# Side-chain recognition between a minibinder and lysozyme

The target was a lysozyme from Enterobacterales: MDLKTQLKSYEGTKSYQATKGYYKNDKFWTYVDSLGYPTIGYGHLVLKGESFSNGLTEAEADRLLDKDIGIARLGVASLKLNLPLDSRWNDFLVMMVFQLGLAGTKGFKRFLSALSNGNYATAILEVKDSKWYRQTPNRVESMITYVVRG

The starting minibinder was: DDELEERLYELLEALMESYDFAKRLRKRIKKMGGDGEAMQIVADLMRSLVDAAYAAHDKIMEIKRRKAQQ

Predicted complex (target, then binder):
Amino acid sequence: MDLKTQLKSYEGTKSYQATKGYYKNDKFWTYVDSLGYPTIGYGHLVLKGESFSNGLTEAEADRLLDKDIGIARLGVASLKLNLPLDSRWNDFLVMMVFQLGLAGTKGFKRFLSALSNGNYATAILEVKDSKWYRQTPNRVESMITYVVRG
Amino acid sequence: DDELEERLYELLEALMESYDFAKRLRKRIKKMGGDGEAMQIVADLMRSLVDAAYAAHDKIMEIKRRKAQQ
């Protein structure tokens, strides 16, 4: 399973959104997420100045997700952790930045230090010892499983 | 090359922190009544910051590729 598939599962697959009425007539439509934020497609926060009154085709929603992932990747690169290029921890960090933002991710100083030093067991312990883990344990466990099974 | 790479990482970090701040500022301006000109200024800034961040990152990767070939 790749990064985009993981993010779609966390943000709501097409079929899941269809069951909620957010995907209908072959389009994604704006809805309010569980935290009260206007959202469209795969977790894209609708910002003022963006117009989605005509909805998004699946191709448009997929391209928007690619754009949001790209920005998160820039945020991860800015952390300068020197992880191996093929490390699945790079994808973990993208998913983390996607959920928490760059500022939220940077607050995990012991976690990031552990990753930078290759102390992956310690990194997992630090993530599990957090409010983030306590608030969304199933998602974080899924993200950890993604890293350790790869 | 090592010093240039380090300075570009510092630049990339500053650009992405600024982008993150601009996103939060945009949300606050909307709560204050959503002044159209202010919202446009922030939107233009966010676009410029992303463009600059991609450019900085591309240069960093060019340097890394050159070092890998040495």

All structures and changes in binding described here were predicted by computation, not measured.

## The binder's first helix

The first round changed binder leucine 12 to proline and arginine 26 to tryptophan. The leucine had rested on target Ala77 and Ser78, the arginine on target Leu47. Computed binding went down sharply, and the variant could not be placed reliably on the target. Proline probably disrupted the helix, although the two substitutions were not separated.

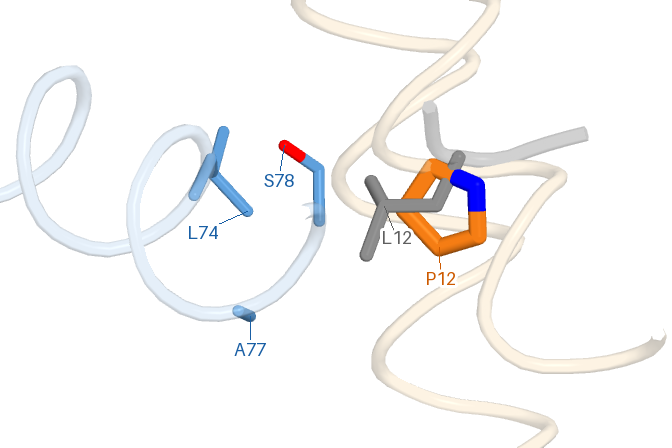
Leucine 12 to proline, overlaid on the earlier pose near target Leu74, Ala77 and Ser78, with the old side chain gray, the new one orange and target residues blue. The close-ups each come from a single predicted structure, whose polar contacts are dashed; the text goes by what most predictions agree on, which may be fewer bonds.

Round two changed only binder leucine 12 to histidine, again opposite target Ala77 and Ser78. The variant was far inferior by the score. No dependable complex emerged, suggesting that a polar ring could not replace leucine against this target helix.

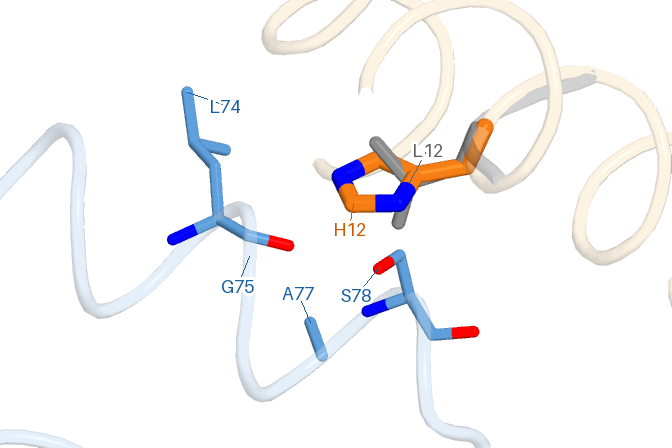
Leucine 12 to histidine, overlaid on the earlier pose near target Leu74, Gly75, Ala77 and Ser78.

In round three, the substitution of binder glutamate 17 to leucine removed a salt bridge to target Lys106. Computed binding went up, and this variant became the parent sequence. Leu17 packed against target Leu102, Ala103 and Lys106. Elsewhere, binder Asp20 and Ala43 gained contacts with target Gly101 and Lys48, respectively, while binder Met16 lost target Ser78. Leucine probably suited this largely nonpolar patch, especially as binder Glu13 still paired with the charge of Lys106.

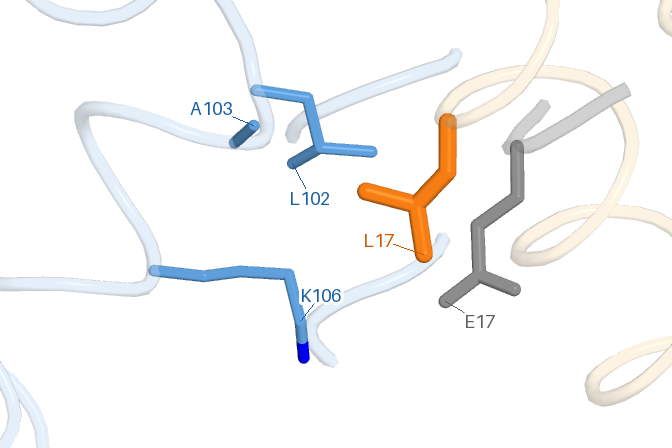
Glutamate 17 to leucine, beside target Leu102, Ala103 and Lys106.

Round four changed binder methionine 16 to valine, where the methionine had lain across target Leu74 and Gly75. The result was inferior to the parent sequence by the score, and its placement was uncertain. Short, branched valine may have failed to reach the surface that glycine leaves open.

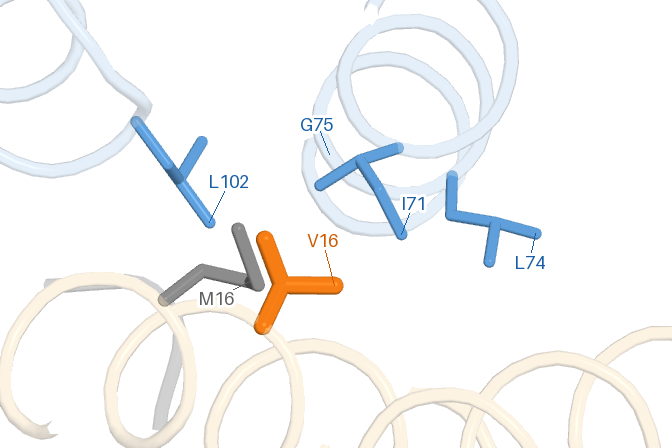
Methionine 16 to valine, beside target Ile71, Leu74, Gly75 and Leu102.

Binder Asp20 touched target Gly101 and hydrogen-bonded to the backbone of target Ala103. When round five changed aspartate 20 to alanine, computed binding went down steeply. No trustworthy pose remained, plausibly because a methyl group could not supply the hydrogen bond that helped position the helix.

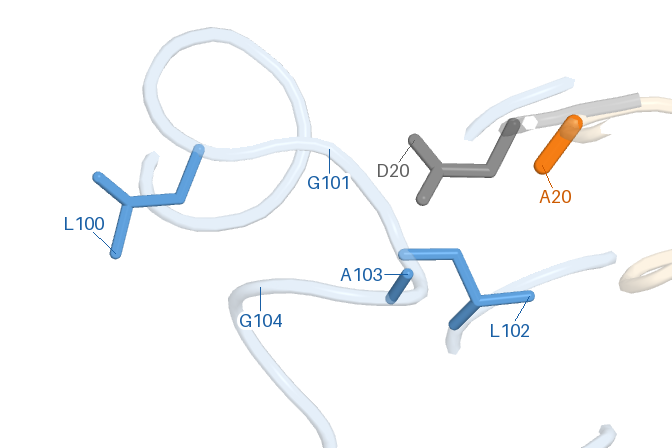
Aspartate 20 to alanine, beside target Leu100 through Gly104.

Round six combined binder glutamate 13 to alanine with glutamine 40 to arginine. The glutamate had formed a salt bridge with target Lys106, and the glutamine, on the second helix, had touched target Lys48. By the score the pair was far inferior, with no reliable placement. Removing a negative charge near one lysine and adding a positive charge near another could each have contributed.

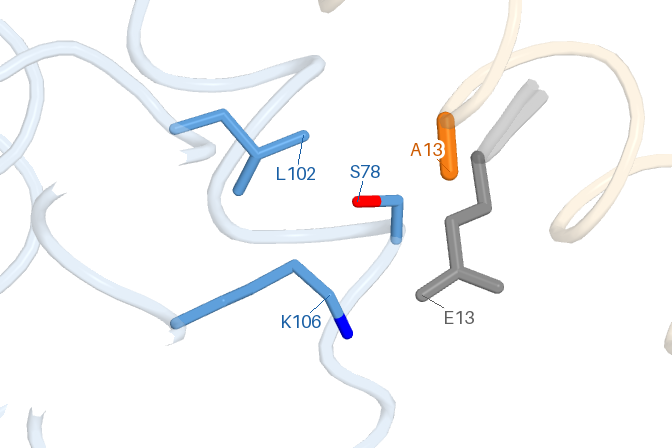
Glutamate 13 to alanine, overlaid on the earlier pose near target Ser78, Leu102 and Lys106.

## Both helices against the target's helical face

Round seven changed valine 50 to methionine and histidine 57 to leucine on the binder's second helix, where they had met target Ile71 and Leu74, respectively. Computed binding went down greatly. The new contacts were uncertain; the longer methionine may have crowded the interface, but neither substitution was tested alone.

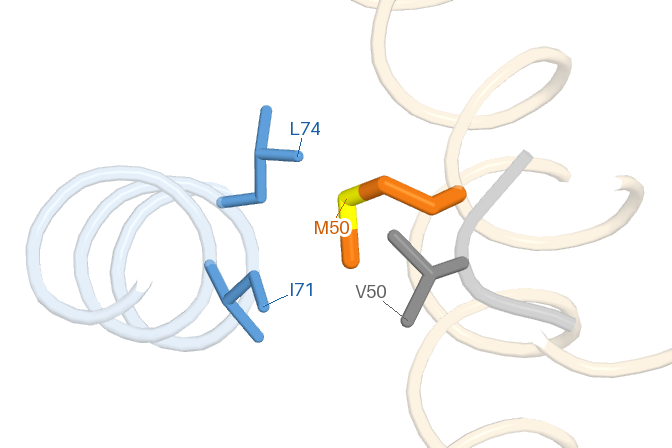
Valine 50 to methionine, beside target Ile71 and Leu74.

Round eight paired binder leucine 12 to lysine with lysine 23 to arginine. The leucine had contacted target Ala77 and Ser78, whereas Lys23 had no consistent partner. This variant was far inferior by the score and found no settled position. Like the proline and histidine variants, it pointed to a need for nonpolar packing from an intact helix at position 12, though the arginine may also have mattered.

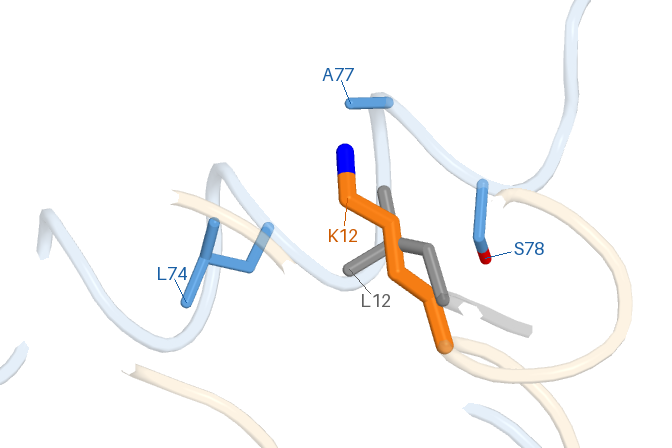
Leucine 12 to lysine, overlaid on the earlier pose near target Leu74, Ala77 and Ser78.

In round nine, binder glutamate 13 to serine was the sole substitution, removing the salt bridge to target Lys106. Computed binding went down markedly, leaving no dependable pose. With binder position 17 now leucine, Glu13 had been that lysine's remaining acidic partner, and neither serine nor the earlier alanine could supply the apparently important charge.

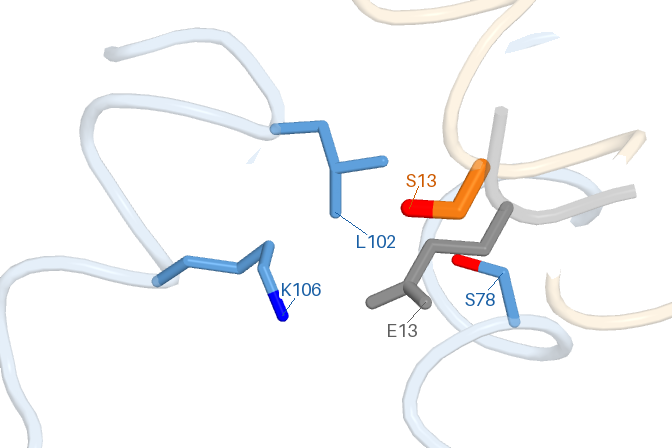
Glutamate 13 to serine, overlaid on the earlier pose near target Ser78, Leu102 and Lys106.

Round ten changed binder alanine 53 to leucine, at a second-helix site that had only grazed target Leu74. The variant proved inferior by the score. Its contacts could not be assigned, but there may have been too little room for leucine.

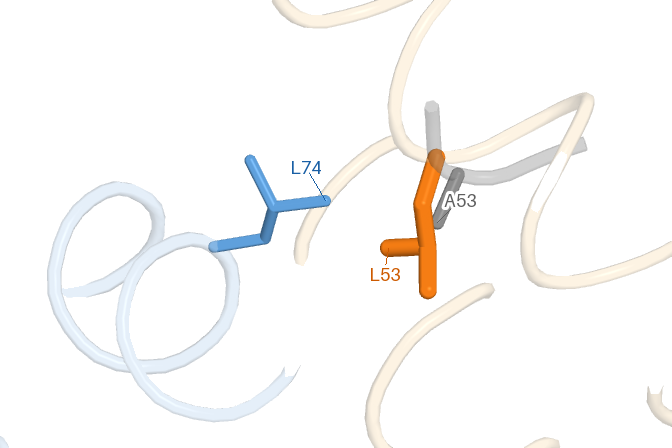
Alanine 53 to leucine, beside target Leu74.

Round eleven changed binder valine 50 to tryptophan, at the contact with target Ile71. Computed binding went down by a wide margin, and the complex was poorly defined. Together with the methionine variant, this suggested that the site favored a compact side chain.

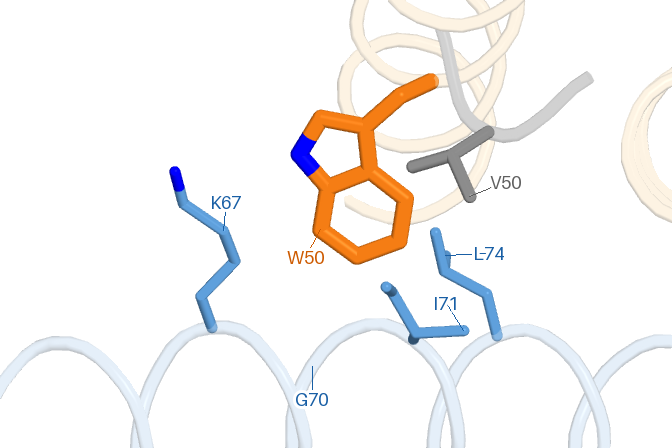
Valine 50 to tryptophan, beside target Lys67, Gly70, Ile71 and Leu74.

## The target's Lys48 loop and neighboring strand

Round twelve changed binder glycine 36 to glutamate, early in the second helix, where the glycine had scarcely reached target Lys48. Computed binding went up strongly, and the substitution joined Leu17 in the parent sequence. Glu36 lay against Lys48 and formed a salt bridge with it. That pairing probably explained the gain, perhaps helped by a steadier helix once flexible glycine was gone.

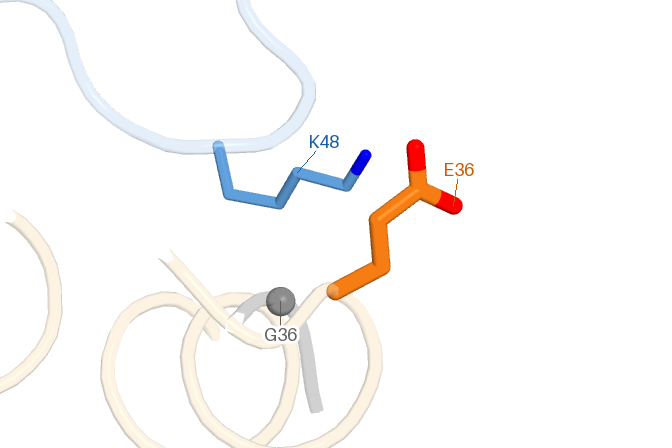
Glycine 36 to glutamate, beside target Lys48.

Round thirteen changed arginine 26 to tyrosine and lysine 27 to tryptophan on the binder's first helix. In the parent sequence, the arginine touched target Leu45 and Leu47 and hydrogen-bonded to the backbone of target Val46, while the lysine touched target Tyr37. The pair was far superior by the score, and both were carried forward.

Binder Tyr26 packed against target Leu47 and Lys48 and hydrogen-bonded to the latter's backbone. Binder Trp27 spread across target Tyr37, Pro38, Leu45 and Leu47. Broad aromatic rings probably covered this hydrophobic patch better than flexible charged chains, although the share owed to each remained unknown.

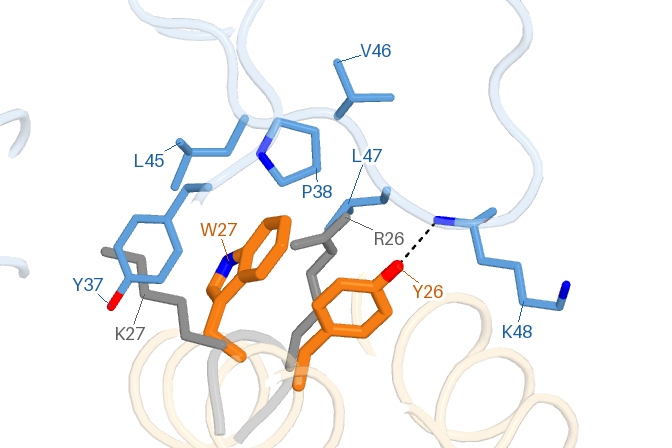
Arginine 26 to tyrosine and lysine 27 to tryptophan, beside target Tyr37, Pro38 and Leu45 through Lys48.

## Flanking contacts along both helices

Round fourteen combined binder tyrosine 9 to glutamine with histidine 57 to isoleucine. The old rings had rested on target Lys80 and Leu74, respectively. Computed binding went down sharply. Both replacements kept those partners, and Gln9 added a hydrogen bond to the backbone of target Ala77. Nearby packing shifted both ways: binder Met16 and Ala53 gained contacts, while binder Leu12 lost target Leu74 and binder Leu17 lost target Ala103. These changes did not clearly explain so large a loss.

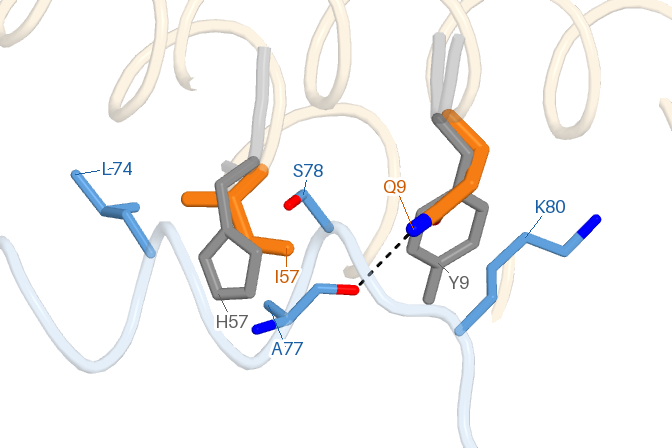
Tyrosine 9 to glutamine and histidine 57 to isoleucine, beside target Leu74, Ala77, Ser78 and Lys80.

Round fifteen changed binder arginine 24 to lysine, replacing a residue hydrogen-bonded to the backbone of target Leu100. Computed binding was essentially unchanged, and the parent sequence was retained. The lysine merely brushed target Ala103, so the lost bond seemed to have contributed little.

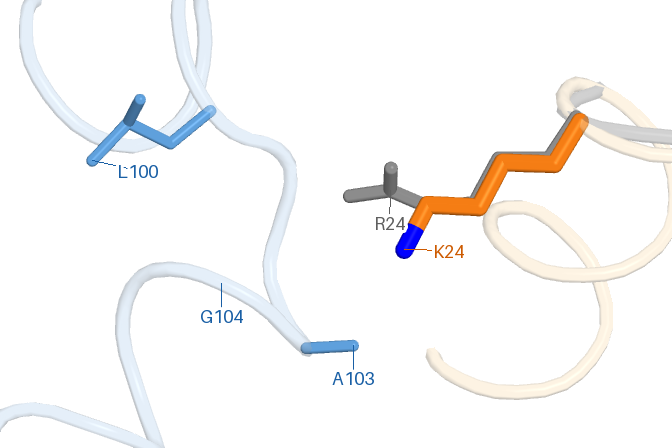
Arginine 24 to lysine, beside target Leu100, Ala103 and Gly104.

Round sixteen changed binder tyrosine 26 to glutamate and tyrosine 54 to methionine. The first ring had covered target Leu47 and Lys48, the second target Leu74. By the score, the variant was far inferior. Glu26 kept the Leu47 contact and backbone hydrogen bond but stopped packing against Lys48, and Met54 hardly reached Leu74. Among other shifts, binder Trp27 lost target Leu45 and binder Leu12 lost target Leu74. Reduced aromatic packing at either site could have been responsible.

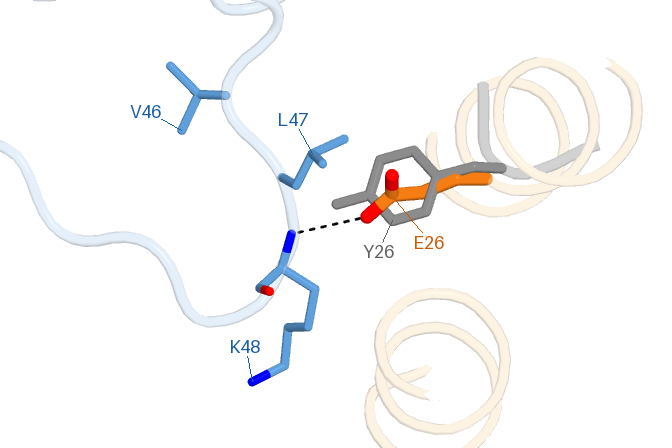
Tyrosine 26 to glutamate, beside target Val46, Leu47 and Lys48.

Round seventeen paired binder tyrosine 19 to tryptophan, at a contact with target Ile71, with tyrosine 26 to glutamate, opposite target Leu47 and Lys48. Computed binding went down. Both positions kept their partners and some contacts appeared elsewhere, but binder Asp20 lost its hydrogen bond to target Ala103, and binder Leu12 and Trp27 lost the same contacts as in the previous round. The cost may therefore have been indirect, and could not be assigned to either substitution.

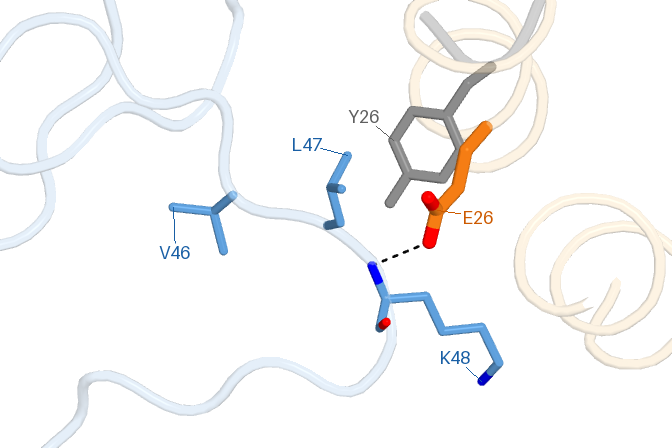
Tyrosine 26 to glutamate in round seventeen, beside target Val46, Leu47 and Lys48.

## The whole interface

The best design came from round thirteen and carried Leu17, Tyr26, Trp27 and Glu36. It was far superior to the start by the score, with a confidently predicted interface.

Its sequence was: DDELEERLYELLEALMLSYDFAKRLYWRIKKMGGDEEAMQIVADLMRSLVDAAYAAHDKIMEIKRRKAQQ

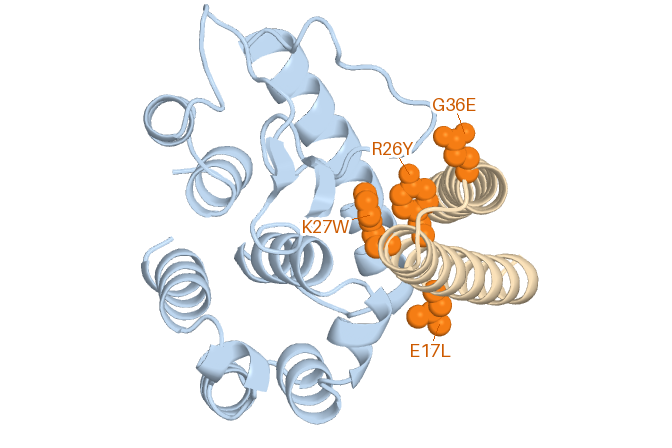
The final complex, with the target pale blue, the binder pale orange and side chains differing from the start as orange spheres.

Against the target's helical face, the predictions favored nonpolar binder residues Leu12, Met16 and Leu17, with compact Val50 and Ala53 alongside. They favored acidic side chains where a specific partner was available: binder Glu13 for target Lys106, binder Glu36 for target Lys48, and binder Asp20 for the backbone of target Ala103. Over target Tyr37, Pro38, Leu45 and Leu47, they preferred the binder's aromatic pair, Tyr26 and Trp27. The case for keeping binder Tyr9, Tyr19, Tyr54 and His57 rested only on paired substitutions, while position 24 accepted either arginine or lysine.

The predictions disfavored proline or polar residues at binder position 12, a shorter side chain at 16, loss of the acid at 13 or 20, and added bulk at 50 or 53.